A tyrosine on one strand of the target, an SRPBCC domain-containing protein from Caulobacterales, is the landmark of this site, with side chains from two helices of an 87-residue minibinder gathered around it. Beyond it lie a patch of methionines and aromatic rings, a small polar loop and a helix bearing several charges. All structures here are computed, and each mutation's effect on binding is judged by a model rather than measured.

Target sequence: MATVQVSRLIPAQAADVWRTLTSREGMKAYMLGADVQTDWRVGGPITMRGEYDGKAFEDRGEVRSFEPQRCLSYTHRSSGAPGGEHLVTFELAPEEGGALVTVTQASADGAEHPSDTEHRAQYEKTWAMMLEGLEKAVVR

Starting binder: SRELEEAVRPLILFYIDHGQSKYDIMFLIKMMRRLSARADPEKIRVFIEYLESKYRAVNASPDPDSPANRELKRLIQNVLDVLRRMQ

Predicted starting complex, target first:
């Protein structure tokens, strides 16, 4: 199973972490200025647009769950050859000293894909960096 | 440093042109900007480990020597060469 799971304890209230995690400004702050657009409607779209050196790029997905201050998930199409669509899940748990944020990335179809196994460590490092950015955006 | 940016930029553009995920593209941009502003041994090591993992994944793919994969490996190696000199 090539499921990736990364956690970070963020020294902030769960509500503040959730607001940063789900707002357009918050997402832009930890996603290198990428413009994430969604109304967080289950079944609705989520798009992540960016630009580098005059070239635009876009990842697309669908919101699968949205439970305020507790959990959200969405699909995300990995465009790396070979590989498939991923299900990304964020979970928040209030803890002493802050909120524990856990991100889980799995294949959206539940199957194991060799590309995901091959890139597991890479995904772990990327999510760890994004969670670090989330903390910086929340704590300031 | 200018040398790091010159090595990483073509890899970022390759990722965009070949539909790499937003998260991979974002990681390259963030690491390039962070390390160009200030050399940080821990971040250099993290970036090297990421690139080495990517290189291995290309070699484990179904067609590791396709023209696109050969170019990807070349671009990764160029960045690795710069990073190793920065250590």
């Amino acid at each position: 199973m090539a499921t990736v799971q990364v956690s970070r304890l963020i020294p902030a209230q769960a509500a503040d972490v959730w607001r940063t995690l789900t707002s357009r400004e918050g997402m832009k702050a930890y996603m290198l200025g990428a413009d994430v657009q969604t109304d967080w409607r289950v079944g609705g779209p989520i798009t992540m647009r960016g630009e580098y050196d005059g070239k635009a790029f876009e990842d697309r997905g669908e919101v699968r769950s949205f439970e305020p201050q507790r959990c959200l998930s969405y699909t995300h199409r990995s465009s790396g050859a070979p590989g498939g669509e991923h299900l990304v899940t964020f979970e928040l748990a209030p803890e002493e000293g802050g909120a524990l944020v856990t991100v889980t990335q799995a294949s959206a179809d539940g199957a194991e894909h060799p590309s995901d196994t091959e890139h597991r460590a890479q995904y772990e490092k990327t999510w760890a960096m994004m969670l670090e950015g989330l903390e910086k955006a929340v704590v300031r | 440093s200018r040398e790091l940016e010159e090595a990483v930029r073509p890899l970022i553009l390759f990722y965009i042109d070949h539909g790499q995920s937003k998260y991979d593209i974002m990681f390259l941009i963030k690491m390039m900007r962070r390390l160009s502003a200030r050399a940080d041994p821990e971040k250099i090591r993290v970036f090297i480990e990421y690139l080495e993992s990517k290189y291995r994944a290309v070699n484990a793919s179904p067609d590791p020597d396709s023209p696109a994969n050969r170019e990807l490996k070349r671009l990764i190696q160029n960045v690795l060469d710069v990073l190793r000199r920065m250590q």

That tyrosine is the target's Y52, and the binder meets it with R9, I12 and L13 from helix 1 and I29 and M32 from helix 2. The beginning of helix 2 lies against the target's M48 and F57, while helix 3 runs past the target's H119, Q122 and K125. Each trial starts from the best design so far, the parent sequence.

The first trial is A to G at position 57, in helix 3, where the alanine only grazes the target's E118 and H119. Predicted affinity is essentially unchanged, and the parent sequence keeps its alanine. Glycine still brushes E118, so the methyl group seems to contribute little here.

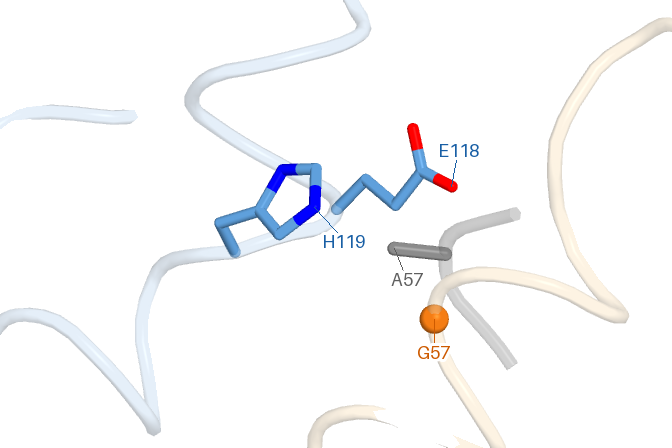
A to G at binder position 57, with the old side chain in gray, the new residue in orange and the target's E118 and H119 in blue. These views use one predicted model apiece and draw its polar contacts as dashes; the text counts only contacts that most of the models share.

Next comes Y to R at position 23, early in helix 2. This tyrosine nestles among the target's M48, H76, W127 and M130 and hydrogen bonds to its Y74. The variant is predicted to bind far worse and is dropped. The model cannot place it reliably, so there are no new contacts to interpret. Most likely a largely nonpolar pocket that suits an aromatic ring offers little compensation for stripping water from a charged guanidinium group.

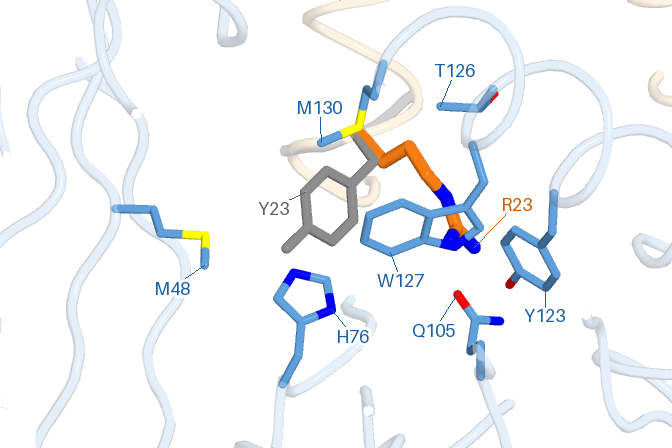
Y to R at position 23, overlaid on the parent's pose among target residues including M48, H76, W127 and M130.

A to P at position 39 alters the loop after helix 2, where the alanine has no lasting contact with the target. The modelled interaction gets stronger, and P39 enters the parent sequence. Proline makes no lasting contact either, so the contacts do not explain the gain. Its ring restricts the backbone, which might help hold the neighbouring helices in position.

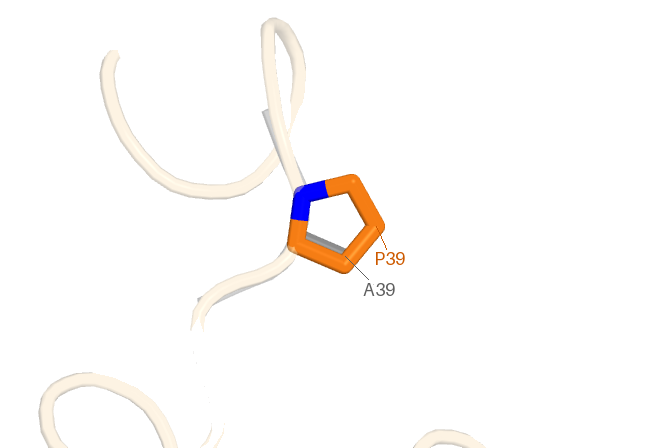
A to P at position 39, with no target residue near enough to be drawn.

In helix 1, I to R at position 16 replaces a side chain that rests against the target's Y52, K55 and F57. Predicted affinity decreases sharply, and isoleucine stays. No trustworthy arrangement of the complex emerges for this variant. A plausible reading is that arginine removes a compact hydrophobic partner for the aromatic rings while bringing a positive charge close to K55.

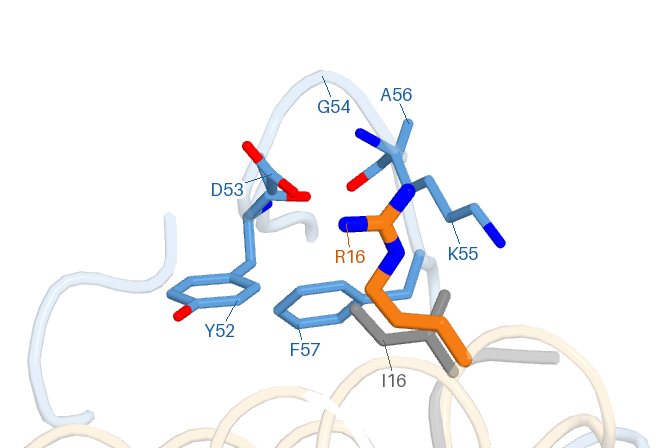
I to R at position 16, overlaid on the parent's pose beside the target's segment from Y52 to F57.

K to V at position 54 changes a helix 3 lysine that hydrogen bonds to the target's H119 and leans on both H119 and Q122. The mutation is predicted to be tolerated, without any gain, and is not kept. Valine touches Q122 but gives up H119, and the binder's D24 also comes against Q122. Either the lysine's hydrogen bond is worth little, or the new packing makes up for it.

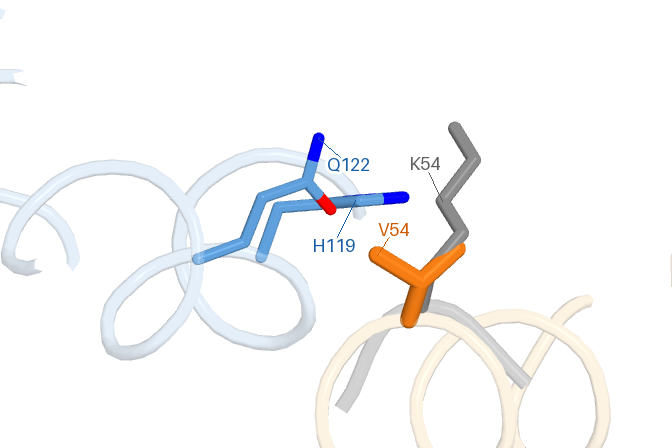
K to V at position 54, with the target's H119 and Q122.

At the start of helix 2, the trial is K to I at position 22. The lysine lies across the target's A34, M48, F57 and D59, with a backbone hydrogen bond to D59. This variant is predicted to bind far better, and it becomes the parent sequence. Isoleucine preserves all of those contacts and adds the target's R49. Elsewhere, the binder's D24 and Y50 gain hydrogen bonds to the target's S79 and Q122 respectively, and its M26 reaches A34, while the backbone bond from binder G19 to target G80 is lost. Although D59 is acidic, the lysine had no salt bridge with it. The spot probably acts mainly as a hydrophobic surface, which a branched aliphatic group can cover without the cost of burying a charge.

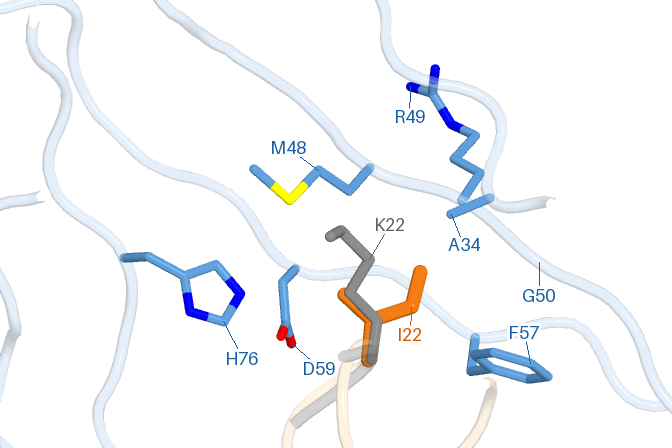
K to I at position 22, among target residues including A34, M48, R49, F57 and D59.

One turn along, I to M at position 25 changes another residue that sits against the target's F57. The modelled interaction gets weaker, so isoleucine is retained. Methionine still reaches F57, but the surrounding hydrogen bonds rearrange. The binder's G19 gains bonds to the target's S78 and G80, its D24 switches from target S79 to Q122, and its Y50 and S53 lose their bonds to target Q122 and E118. The longer, more flexible side chain may seat the helix less well against the ring.

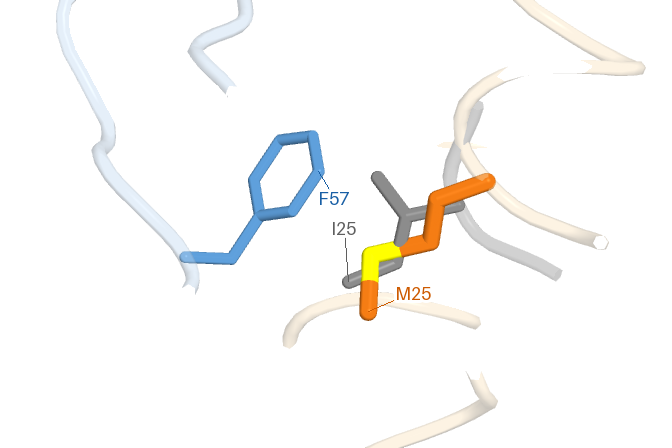
I to M at position 25, next to the target's F57.

With K to A at position 54, the lysine being replaced now hydrogen bonds to the target's S79 and rests on its H119. Predicted affinity increases, and A54 is carried forward. Alanine sits against the target's Q122. The bond between binder G19 and target G80 returns, the binder's F27 meets target T126, and its R34 forms a salt bridge with target E132, while hydrogen bonds from the binder's D24, Y50 and S53 disappear. The gain may come from this wider resettling of the interface. Removing the lysine is not always enough, since valine brought no benefit in the earlier parent sequence.

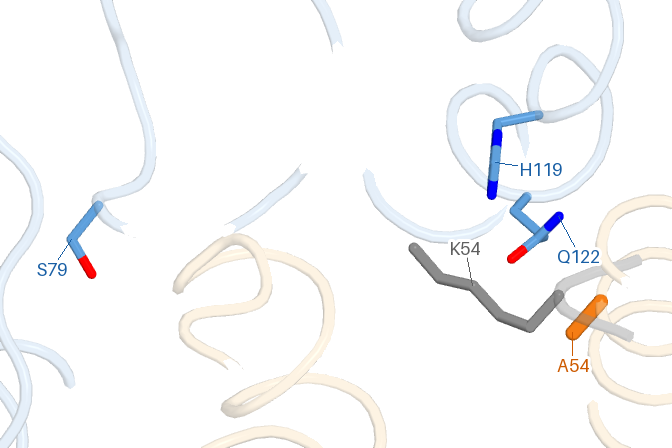
K to A at position 54, with the target's S79, H119 and Q122.

A to I at position 54 then puts a larger side chain where alanine touches the target's Q122. The variant is predicted to bind about as well, and alanine remains. Isoleucine also contacts Q122, as the binder's D24 now does, while the binder's V46 parts from target K125. There appears to be room here, which argues against small size alone as the source of alanine's advantage over lysine.

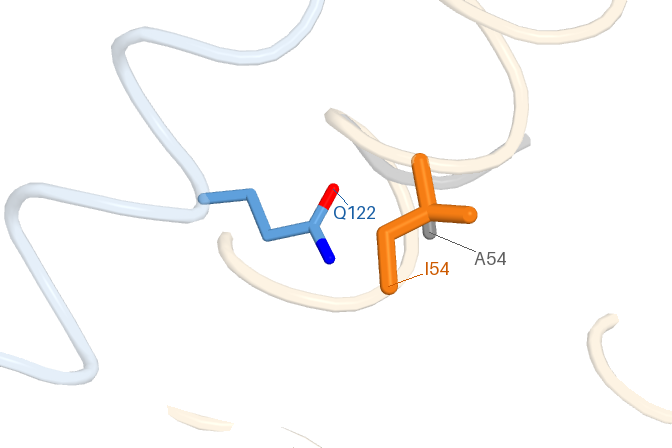
A to I at position 54, beside the target's Q122.

In the loop between helices 1 and 2, Q to I at position 20 replaces a glutamine in glancing contact with the target's D59 and S78. The modelled interaction holds steady, and the mutation is left behind. Isoleucine merely skims S78, so its added hydrophobic surface presumably finds little to cover.

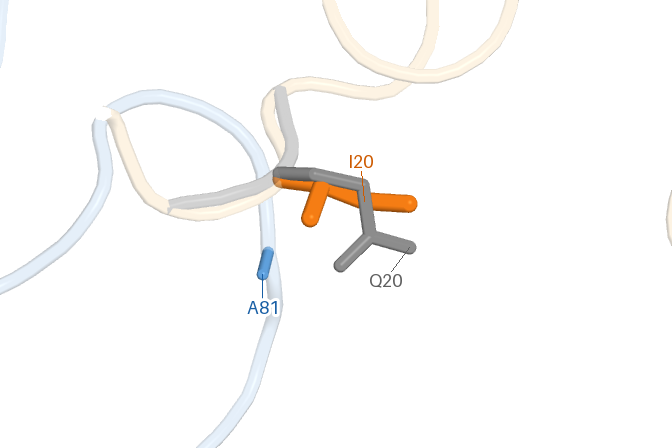
Q to I at position 20, shown with the target's A81.

S to A at position 53 removes a hydroxyl from helix 3, at the fringe of the target's E118, A121 and Q122. Predicted affinity stays level, and serine is kept. Alanine has the same faint contacts, though the binder's R34 loses its salt bridge to target E132 and its V46 leaves target K125. That suggests neither interaction is decisive on its own.

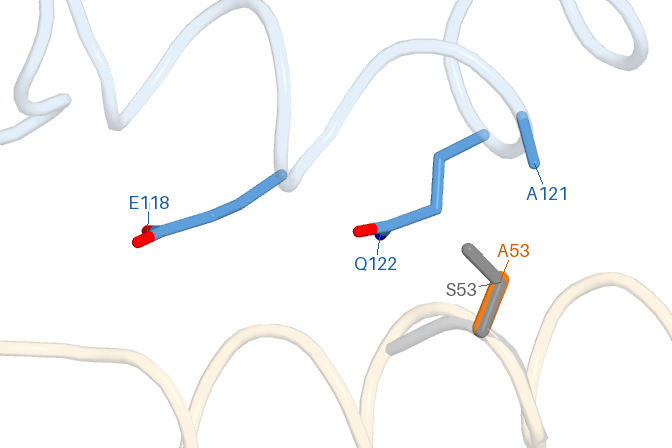
S to A at position 53, near the target's E118, A121 and Q122.

I to V at position 22 shortens the side chain that covers the target's A34, M48, R49, F57 and D59. The change is predicted to be tolerated, but it does not displace isoleucine. Valine keeps M48, F57 and D59, including the backbone hydrogen bond, and trades A34 and R49 for the target's E58. Taken with the lysine result, this points to a branched nonpolar group over M48 and F57 as the useful feature, with its exact reach mattering less.

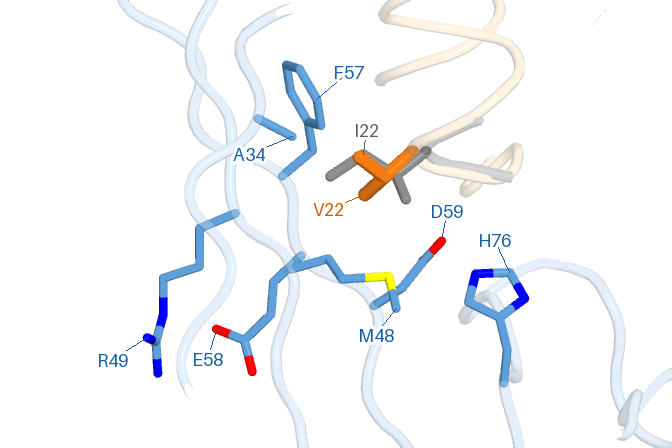
I to V at position 22, among target residues including M48, F57, E58 and D59.

A to S at position 54 adds a hydroxyl to the residue lying against the target's Q122. There is no appreciable shift in predicted affinity, and the parent sequence stands. Serine maintains the contact and adds a backbone hydrogen bond to Q122. With alanine, isoleucine and serine performing alike, this position seems to accept uncharged side chains of quite different size and polarity.

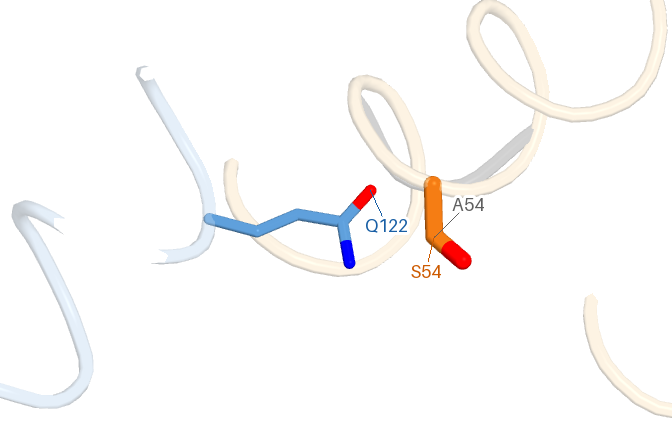
A to S at position 54, with the target's Q122.

In the loop after helix 3, S to K at position 61 changes a residue with no persistent partner on the target. The complex is predicted to be about as stable as before, so serine stays. Lysine finds no steady partner either, and its charge probably remains in solvent.

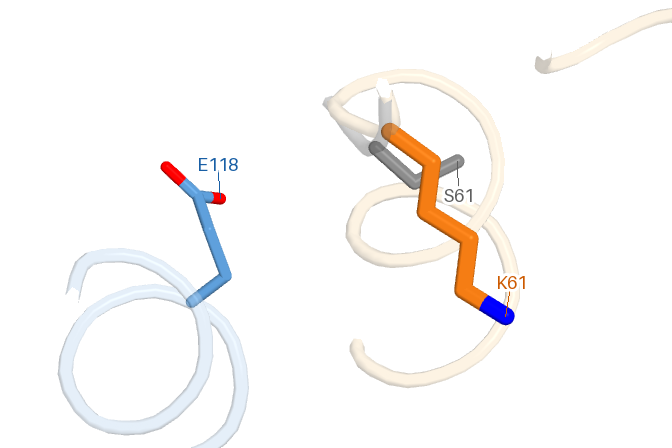
S to K at position 61, shown with the target's E118.

R to I at position 33 replaces a helix 2 arginine that only just reaches the target's Y52. The variant is predicted to bind much like the parent sequence and is not adopted. Isoleucine makes no sustained contact with the target, suggesting that this position lies outside the hydrophobic cluster around Y52.

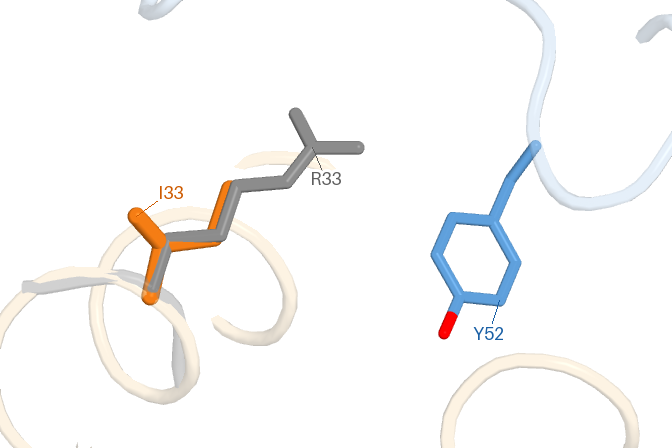
R to I at position 33, with the target's Y52.

Back in helix 1, L to N at position 13 swaps a leucine that leans on the target's Y52 for a polar amide. The modelled interaction is about equally strong, and leucine is retained. Asparagine leaves the ring and hydrogen bonds to the target's D53 and K55. These polar contacts may repay the lost packing, as can happen at an interface rim.

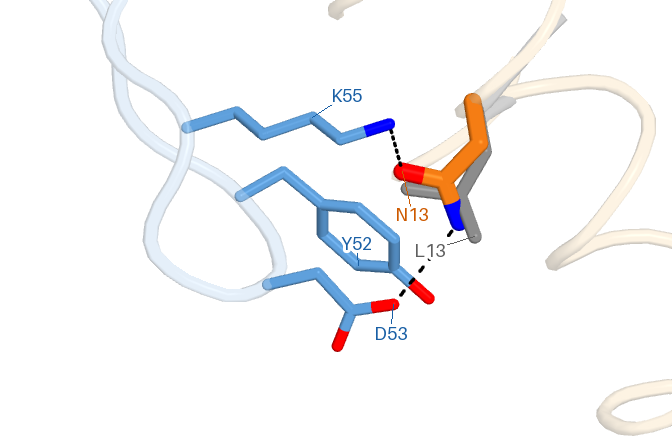
L to N at position 13, beside the target's Y52, D53 and K55.

L to V at position 13 replaces the same leucine, still against the target's Y52, with a shorter nonpolar residue. Predicted affinity hardly moves, and the parent sequence is unchanged. Valine touches the target's K55 instead. Since both substitutions give up Y52 without a penalty, this particular contact with the ring looks replaceable.

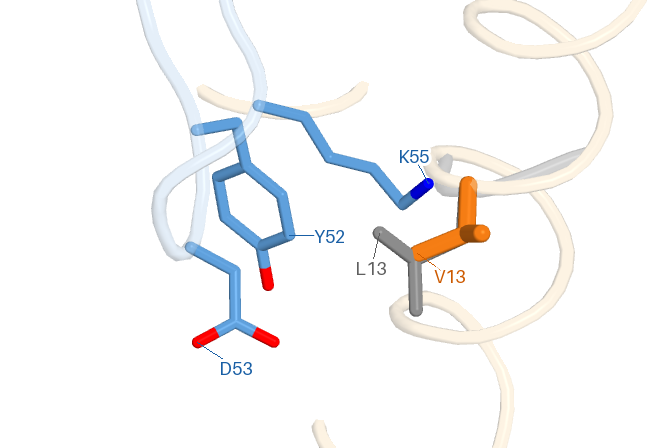
L to V at position 13, with the target's Y52, D53 and K55.

K to T at position 30 changes a helix 2 lysine that stretches along the target's L32 and M129. The mutation is predicted to be neutral and is not taken up. Threonine holds on to M129 but loses L32, so neither the lysine's full length nor its charge appears necessary.

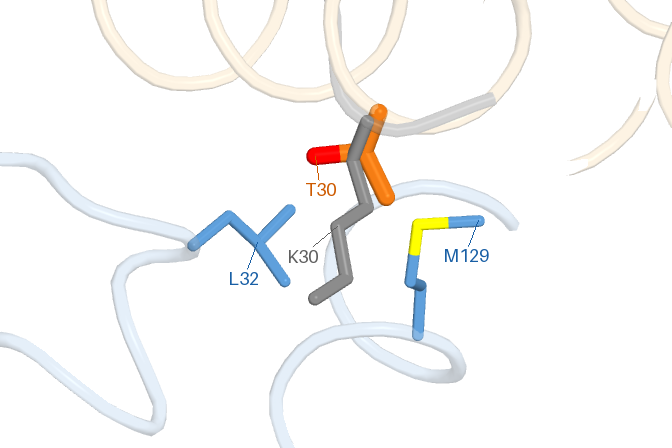
K to T at position 30, next to the target's L32 and M129.

The best design overall combines A to P at position 39, K to I at position 22 and K to A at position 54. It is predicted to bind far better than the starting binder, and its interface is modelled with confidence.

Final binder: SRELEEAVRPLILFYIDHGQSIYDIMFLIKMMRRLSARPDPEKIRVFIEYLESAYRAVNASPDPDSPANRELKRLIQNVLDVLRRMQ

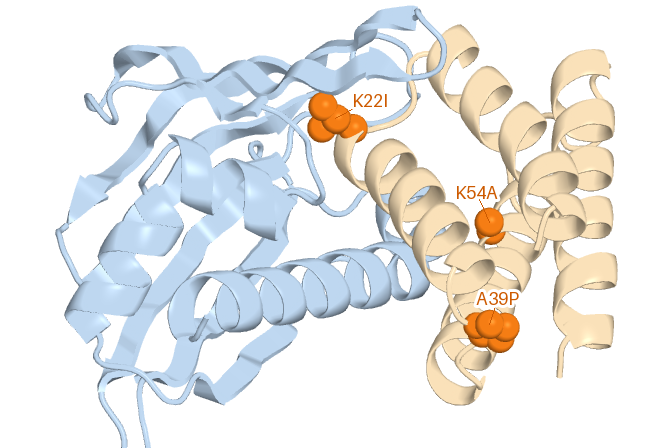
The whole final complex, with the target in pale blue, the binder in pale orange and the side chains that differ from the start as orange spheres.

The predictions favor a binder that covers the target's aromatic and methionine-rich surface with well-fitted, uncharged side chains. That means tyrosine at binder position 23, in the pocket formed by the target's M48, H76, W127 and M130 and bonded to its Y74. It also means isoleucine or valine at position 22 over the target's M48 and F57, isoleucine at 16 against its Y52 and F57, and isoleucine at 25 against F57. Around this core, the model shows salt bridges from the binder's D17 and E49 to the target's K55 and K125, though no trial tests them.

Further out, the predictions prefer proline at loop position 39 and alanine over lysine at 54, where serine or isoleucine does about as well. Positions 13, 20, 30, 33, 53, 57 and 61 accept the substitutions tried but gain nothing from them. The choices to avoid, as modelled, are methionine at 25 and, above all, positive charge in the hydrophobic centre of the interface, whether arginine at 16 or 23 or lysine at 22.